The target is a Pseudomonas protein containing an antitoxin Xre/MbcA/ParS toxin-binding domain, and this sequence may be just one domain of it: MTLNELLDAARRAPLLQKRPLVCRALGISERTLRRWLNEPSAHLKPAHGERLLRLIAVSAHAELVFGSGAAAERWFTVPAMGLDRQVPLDMIKEPGDYEQLAAFLGRLEYGVYQ

The starting binder is a 117-residue nanobody, numbered sequentially along the chain: QVQLVESGGGLVQPGGSLRLSCAASRSISSLNSFGWYRQAPGKERESVASHLRGGRTYYADSVKGRFTISRDNAKNTVYLQMNSLKPEDTAVYYCTTFDVERQENSWGQGTQVTVSS

This is the structural model for those sequences.
């Protein structure tokens, strides 16, 4: 997937339209995000590309599970009891945290309460 | 990656009905969740309905009671039955799917629904 494809996918996800939330999830500044949006051929560090892919995937999944962008956003930004009171948005940067987040969201999808 | 093609859109009068279809390029199963989204001109895309892999469905408040999402795994197709249509339902409708095992989503190209006199 190219940077242009990633940015296009990001534009399709309502959570990803809120730049402060994207910056928090990726661990980047708003200046960095603005640079990426203005220069889509720019070279991303591998870690940032992986974080962006995770954010795109989990945002799409959460919106389906919670039924709206607003509900998904609220879930992302509030400590979750089933994730040891971690804020889901802060679980994107590290692969191990993301694995827990993705698994938890899948359990919610099946209706298993955590 | 699943490819999705929407169909069934068109022009309909207020109070009318349409059934949208979303054909998948490969076998769908209980492992895939599906959603219908819509985007009106000048507005942000919004979720309309979801059919989760666990069987749960969700509807936006603005369509609850009028729209029904369903799936037919044998036909690899997801449907959106839209009844009692209003001018406010005018939008391009997109279907999407998410595969939890692959952590991947796919989107269709959309089908236009226009509700007008």
């Amino acid at each position: 997937m190219t940077l242009n494809e990633l940015l296009d996918a990001a534009r399709r996800a309502p959570l990803l339209q809120k730049r402060p939330l994207v910056c928090r999830a990726l661990g980047i500044s708003e200046r960095t995000l603005r640079r990426w949006l203005n220069e889509p051929s720019a070279h991303l560090k591998p870690a940032h590309g992986e974080r962006l892919l995770r954010l795109i995937a989990v945002s799409a999944h959460a919106e389906l599970v919670f039924g709206s962008g607003a509900a998904a956003e609220r879930w992302f930004t509030v400590p979750a009891m089933g994730l040891d009171r971690q804020v889901p948005l802060d679980m994107i940067k590290e692969p191990g945290d993301y694995e827990q987040l993705a698994a938890f969201l899948g359990r919610l999808e099946y209706g298993v309460y955590q | 990656q699943v490819q999705l093609v929407e169909s069934g859109g068109g022009l309909v009068q207020p109070g009318g009905s349409l059934r949208l279809s979303c054909a998948a390029s490969r076998s769908i199963s209980s492992l895939n969740s599906f959603g219908w989204y819509r985007q009106a001109p000048g507005k942000e895309r919004e979720s309309v309905a979801s059919h989760l892999r666990g069987g749960r469905t969700y509807y936006a408040d603005s369509v609850k009671g009028r729209f029904t999402i369903s799936r037919d795994n044998a036909k690899n197709t997801v449907y959106l039955q839209m009844n009692s249509l209003k001018p406010e339902d005018t939008a391009v409708y997109y279907c999407t799917t998410f595969d939890v095992e692959r952590q991947e989503n796919s989107w269709g190209q959309g089908t236009q629904v226009t509700v007008s006199s």

The site is mostly helical, centred on target residues Ala57 to Val65, the loop at Gly67, and a second stretch from Tyr98 to Tyr110. The binder's CDR3 lies against target Ala57, Ala60 and His61, its CDR2 covers Leu64, Val65 and Gly67, and both CDR1 and CDR2 reach Glu109. The framework meets target Glu63 and Arg12.

All structures and binding outcomes here are computed, not measured. Each mutant is made from the best design so far, the template, and compared with it.

What Gly35Ser does, basically, is reduce predicted binding sharply. The binder's Gly35, in CDR1, only grazes target Leu64, and with serine there the model finds no reliable way to dock. Probably the absence of a side chain is what leaves room for the leucine.

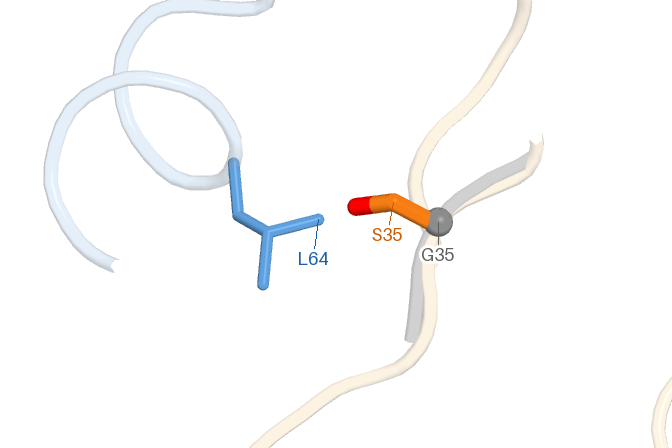
Gly35Ser laid onto the template's pose near target Leu64, with the old side chain gray, the new one orange and the target blue, as in all close-ups. Only one of the repeated predictions is pictured each time, with dashes for its possible hydrogen bonds; the text follows the consensus of the predictions, so the two can differ.

The likely effect of Phe98Ile is that binding gets much weaker. In CDR3, the phenylalanine rests on target Ala57 and His61, whereas the mutant has no convincing placement. Isoleucine is just as greasy, which suggests that this patch needs the reach and flat face of the ring.

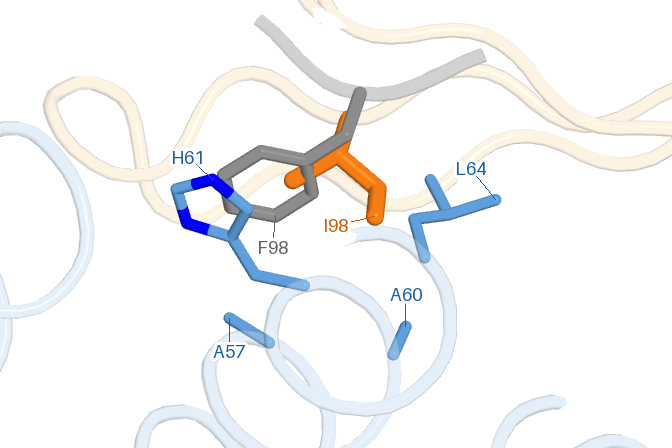
Phe98Ile beside target Ala57, Ala60, His61 and Leu64.

The Ser50Lys change hurts predicted binding badly. This CDR2 serine hydrogen-bonds to the backbone of target Leu64, and the lysine mutant cannot be placed with confidence. A serine reaches the opposing backbone only at close range, so there is presumably little space for a long, charged replacement.

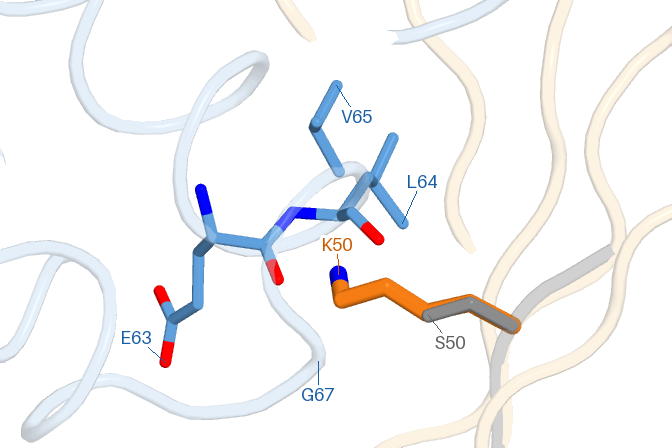
Ser50Lys laid onto the template's pose, with target Glu63, Leu64, Val65 and Gly67.

Were the binder to take on Asn32Leu, the expected result would be an improvement in binding. Neither residue at this CDR1 position keeps a lasting contact with the target. The gains appear in CDR2, where binder Arg56 now hydrogen-bonds to the backbone of target Leu108 and binder Tyr58 leans on target Val65. The effect therefore looks indirect, perhaps a shift in how the loops sit. This mutant becomes the template.

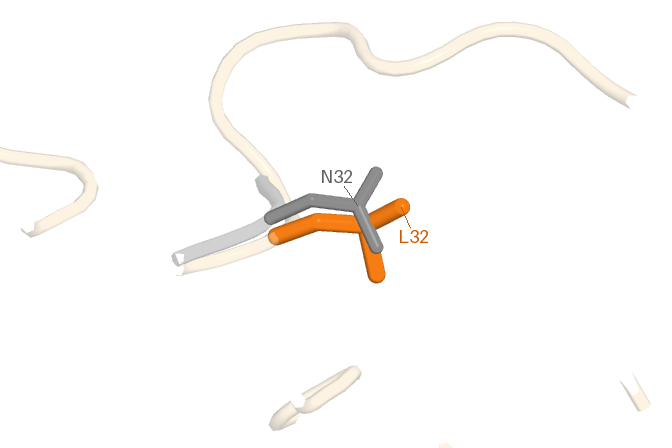
Asn32Leu, with no target residue close enough to draw.

What Ser33Thr does is reduce predicted binding. The CDR1 serine hydrogen-bonds to target Glu109, while the threonine version settles into no dependable pose. The hydroxyl is retained, so the added methyl may be awkward in this template, though the contacts do not show why.

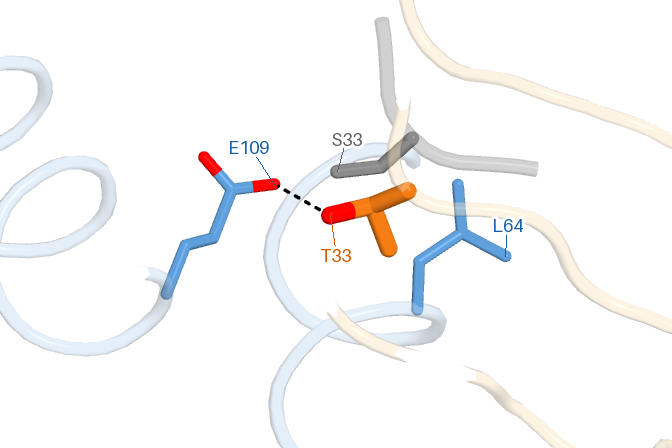
Ser33Thr beside target Leu64 and Glu109.

The predicted effect of Tyr58Val is that binding gets stronger. The CDR2 tyrosine lies against target Val65 and Gly67 and hydrogen-bonds to the Val65 backbone, and valine keeps only the Gly67 contact. Elsewhere, binder Gln103 gains packing against target Tyr98, while binder Arg53 loses a hydrogen bond to target Tyr110. These contacts alone do not explain the gain, although a compact side chain may let the binder seat more comfortably. Val58 joins Leu32 in the template.

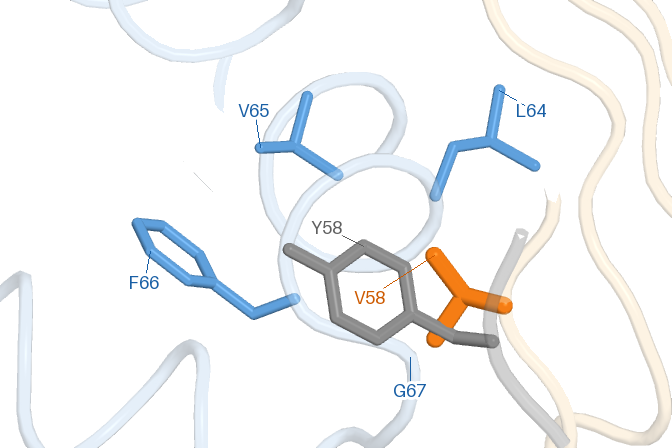
Tyr58Val beside target Leu64, Val65, Phe66 and Gly67.

The Asn105Asp change hurts modelled binding severely. The CDR3 asparagine sits against target Ala60, and with aspartate the docking becomes uncertain. The two side chains are nearly the same shape, so the likely trouble is a negative charge pulled out of water against a nonpolar surface, or the loss of the amide's hydrogen-bond donor.

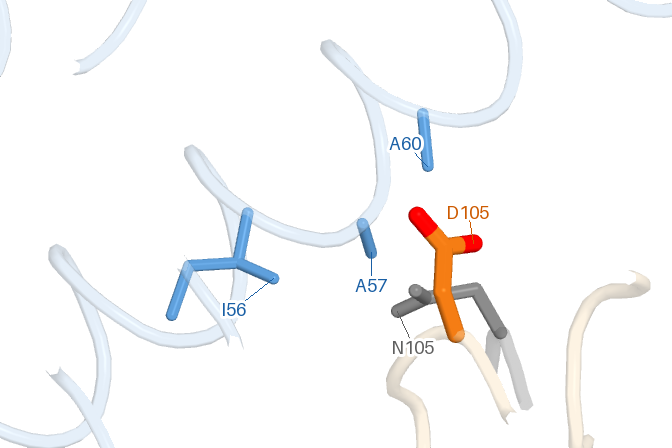
Asn105Asp laid onto the template's pose, with target Ile56, Ala57 and Ala60.

Were the binder to take on Gly35Arg, the result would be a large loss of predicted binding. Glycine's light touch on target Leu64 gives way to a complex with no trustworthy arrangement. Since small serine and large arginine both fare so poorly, the simplest reading is that this spot has no room to spare.

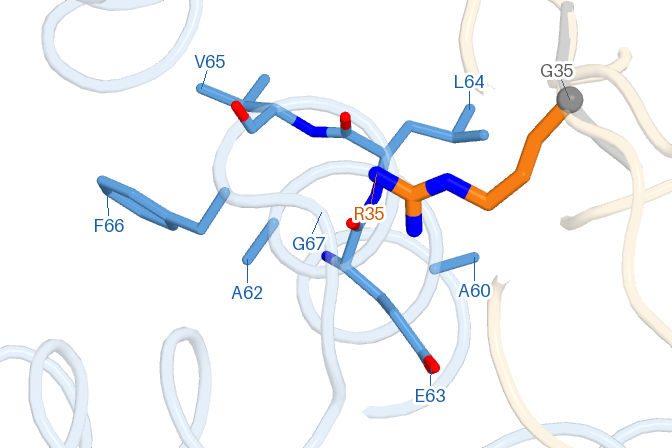
Gly35Arg laid onto the template's pose, with target Ala60 and Ala62 through Gly67.

What Val58Phe does, basically, is cut predicted binding steeply. Valine rests on target Gly67, but the phenylalanine mutant finds no secure position. Bulk alone is an incomplete explanation, because the earlier tyrosine does dock. Perhaps a ring is tolerable here only when a hydroxyl ties it to the backbone of target Val65.

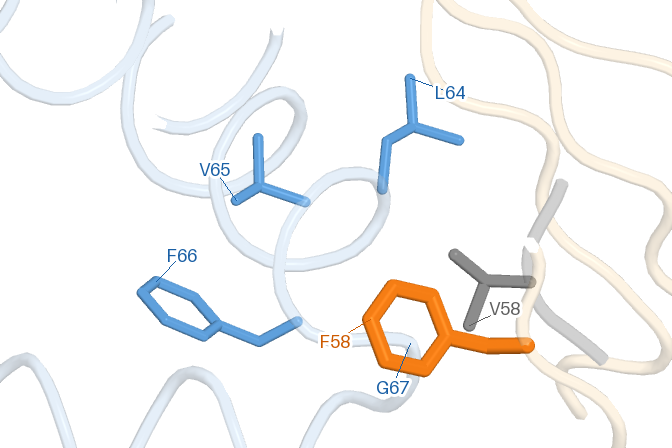
Val58Phe beside target Leu64, Val65, Phe66 and Gly67.

The expected effect of Arg53Ser is that binding gets far weaker. This CDR2 arginine forms a salt bridge with target Glu109, lies along Glu109 and Tyr110, and hydrogen-bonds to the Gly106 backbone, while its own backbone also bonds to Glu109. The mutant has no well-defined pose, plausibly because serine supplies neither the charge nor the length.

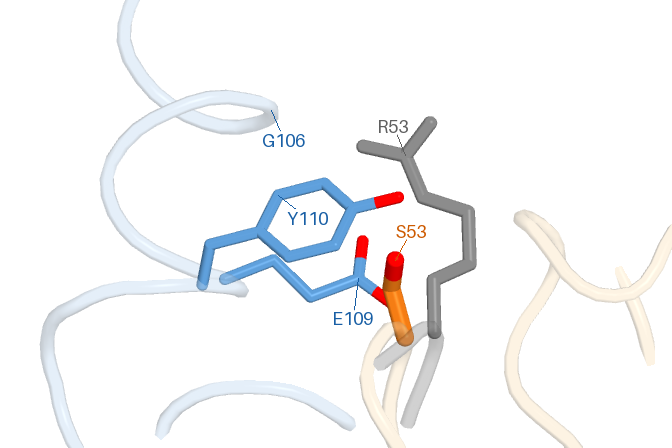
Arg53Ser laid onto the template's pose, with target Gly106, Glu109 and Tyr110.

The Ser30Gly change is about neutral for predicted binding. Neither residue at this CDR1 position engages the target consistently, which probably explains the indifference. Binder Val100 picks up a contact with target His61, but with no clear benefit, and the template keeps Ser30.

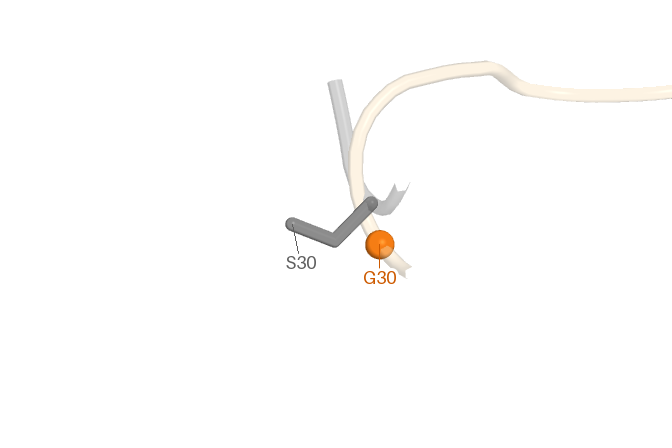
Ser30Gly, with no target residue near enough to draw.

Were the binder to take on Ser33Thr in the current template, the result would be an improvement in predicted binding. Threonine keeps serine's hydrogen bond to target Glu109 and adds packing against Leu64 and Glu109. Target Glu63 gains a hydrogen bond from binder Tyr37 and loses one from binder Ser47, and binder Leu52 comes off target Leu64. The same change is unfavorable in the earlier template, which differs only in having Tyr58, so Val58 apparently allows a seating in which the methyl is useful. Thr33 is carried forward.

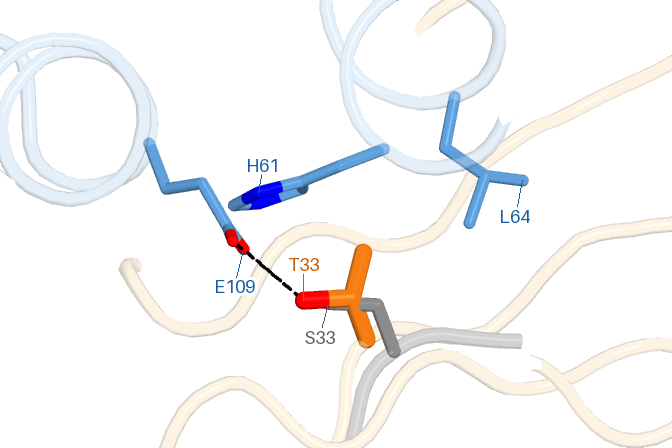
Ser33Thr beside target His61, Leu64 and Glu109.

What Gly54Ile does is greatly reduce predicted binding. The CDR2 glycine just brushes target Glu109 and Tyr110, and the isoleucine mutant cannot be docked reliably. A branched side chain may crowd those residues, or the loop may need backbone angles that come easily to glycine.

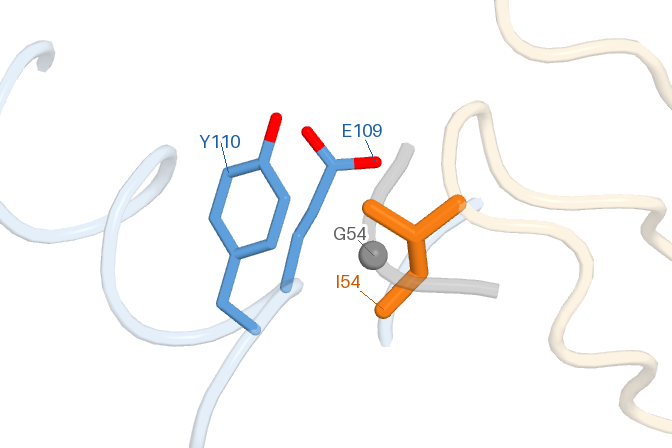
Gly54Ile beside target Glu109 and Tyr110.

The computed effect of Gly54Asn is that binding gets much weaker. Where glycine hardly meets the target, asparagine hydrogen-bonds to the backbone of target Glu109 and presses on Tyr110, so the contacts do not account for the loss. Taken with the isoleucine result, this suggests that a side chain here costs more in crowding or loop strain than it earns.

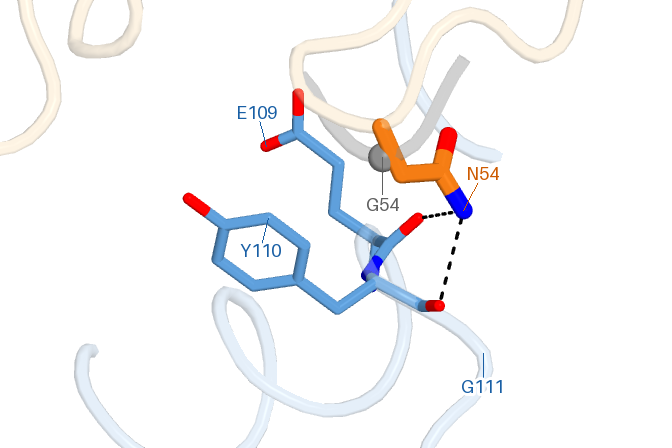
Gly54Asn beside target Glu109, Tyr110 and Gly111.

The Leu52Ile change hurts predicted binding. The CDR2 leucine nestles against target Val65 and Glu109, whereas isoleucine meets target Tyr110, with the binder in a different pose. The two are isomers, so moving the branch nearer the backbone seems enough to spoil the fit.

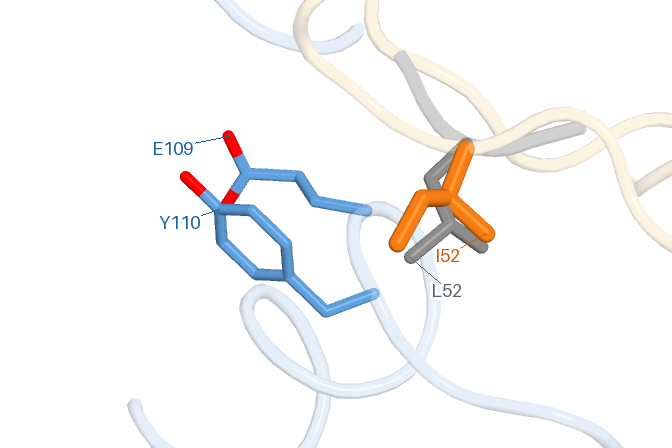
Leu52Ile with the template laid onto the mutant's pose, beside target Glu109 and Tyr110.

Were the binder to take on Leu52Met, the result would be a heavy loss of predicted binding. Leucine's seat on target Val65 and Glu109 is not replaced by any credible docking. With neither stiff isoleucine nor flexible methionine serving, the position appears to depend on leucine's shape as well as its hydrophobicity.

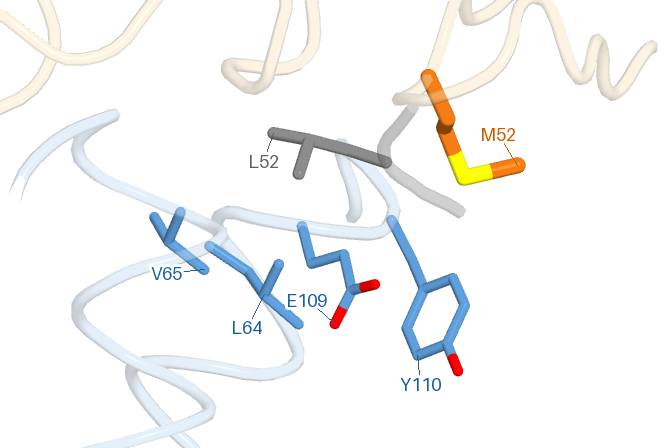
Leu52Met beside target Leu64, Val65, Glu109 and Tyr110.

The best design overall is Asn32Leu + Ser33Thr + Tyr58Val. It is predicted to bind far better than the starting nanobody, though its modelled interface carries only moderate confidence.

Its sequence is: QVQLVESGGGLVQPGGSLRLSCAASRSISSLLTFGWYRQAPGKERESVASHLRGGRTVYADSVKGRFTISRDNAKNTVYLQMNSLKPEDTAVYYCTTFDVERQENSWGQGTQVTVSS

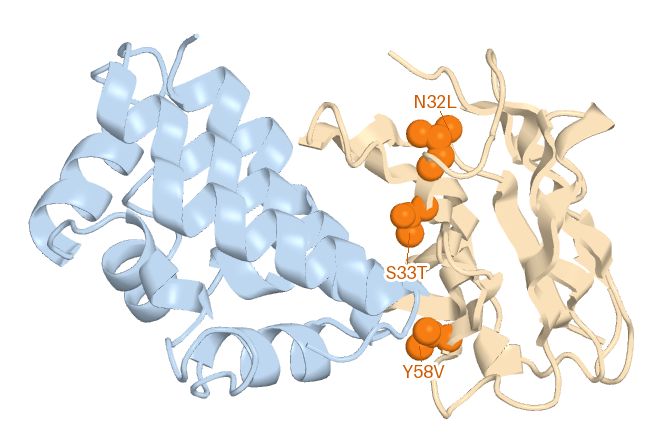
The whole final complex, with the target pale blue, the binder pale orange and the side chains that differ from the start as orange spheres.

Against the target helix from Ala57 to Val65, the predictions favor a close, uncharged fit. That means an aromatic ring at binder position 98 for target Ala57 and His61, a neutral amide at 105 for target Ala60, and glycine at 35 and a small hydrogen-bonding serine at 50 beside target Leu64. Around target Glu109 and Tyr110, they favor the binder's CDR2 run of Leu52 for shape, Arg53 for charge and reach, and Gly54 for having no side chain. Binder Tyr37, Ser47, Arg56, Val100, Gln103 and Trp107 also contact the target, but their preferences are untested, as is that of binder Arg45, which ends up near the like charge of target Arg12.

The predicted gains come from leucine at binder position 32, a compact valine at 58 and, with that valine present, threonine at 33 to both pack on and hydrogen-bond to target Glu109. The things to avoid in the binder, by the same predictions, are side chains at 35 and 54, a long charged residue at 50, a negative charge at 105, phenylalanine at 58, shortening Arg53, and treating other hydrophobic residues as stand-ins for Leu52 or Phe98.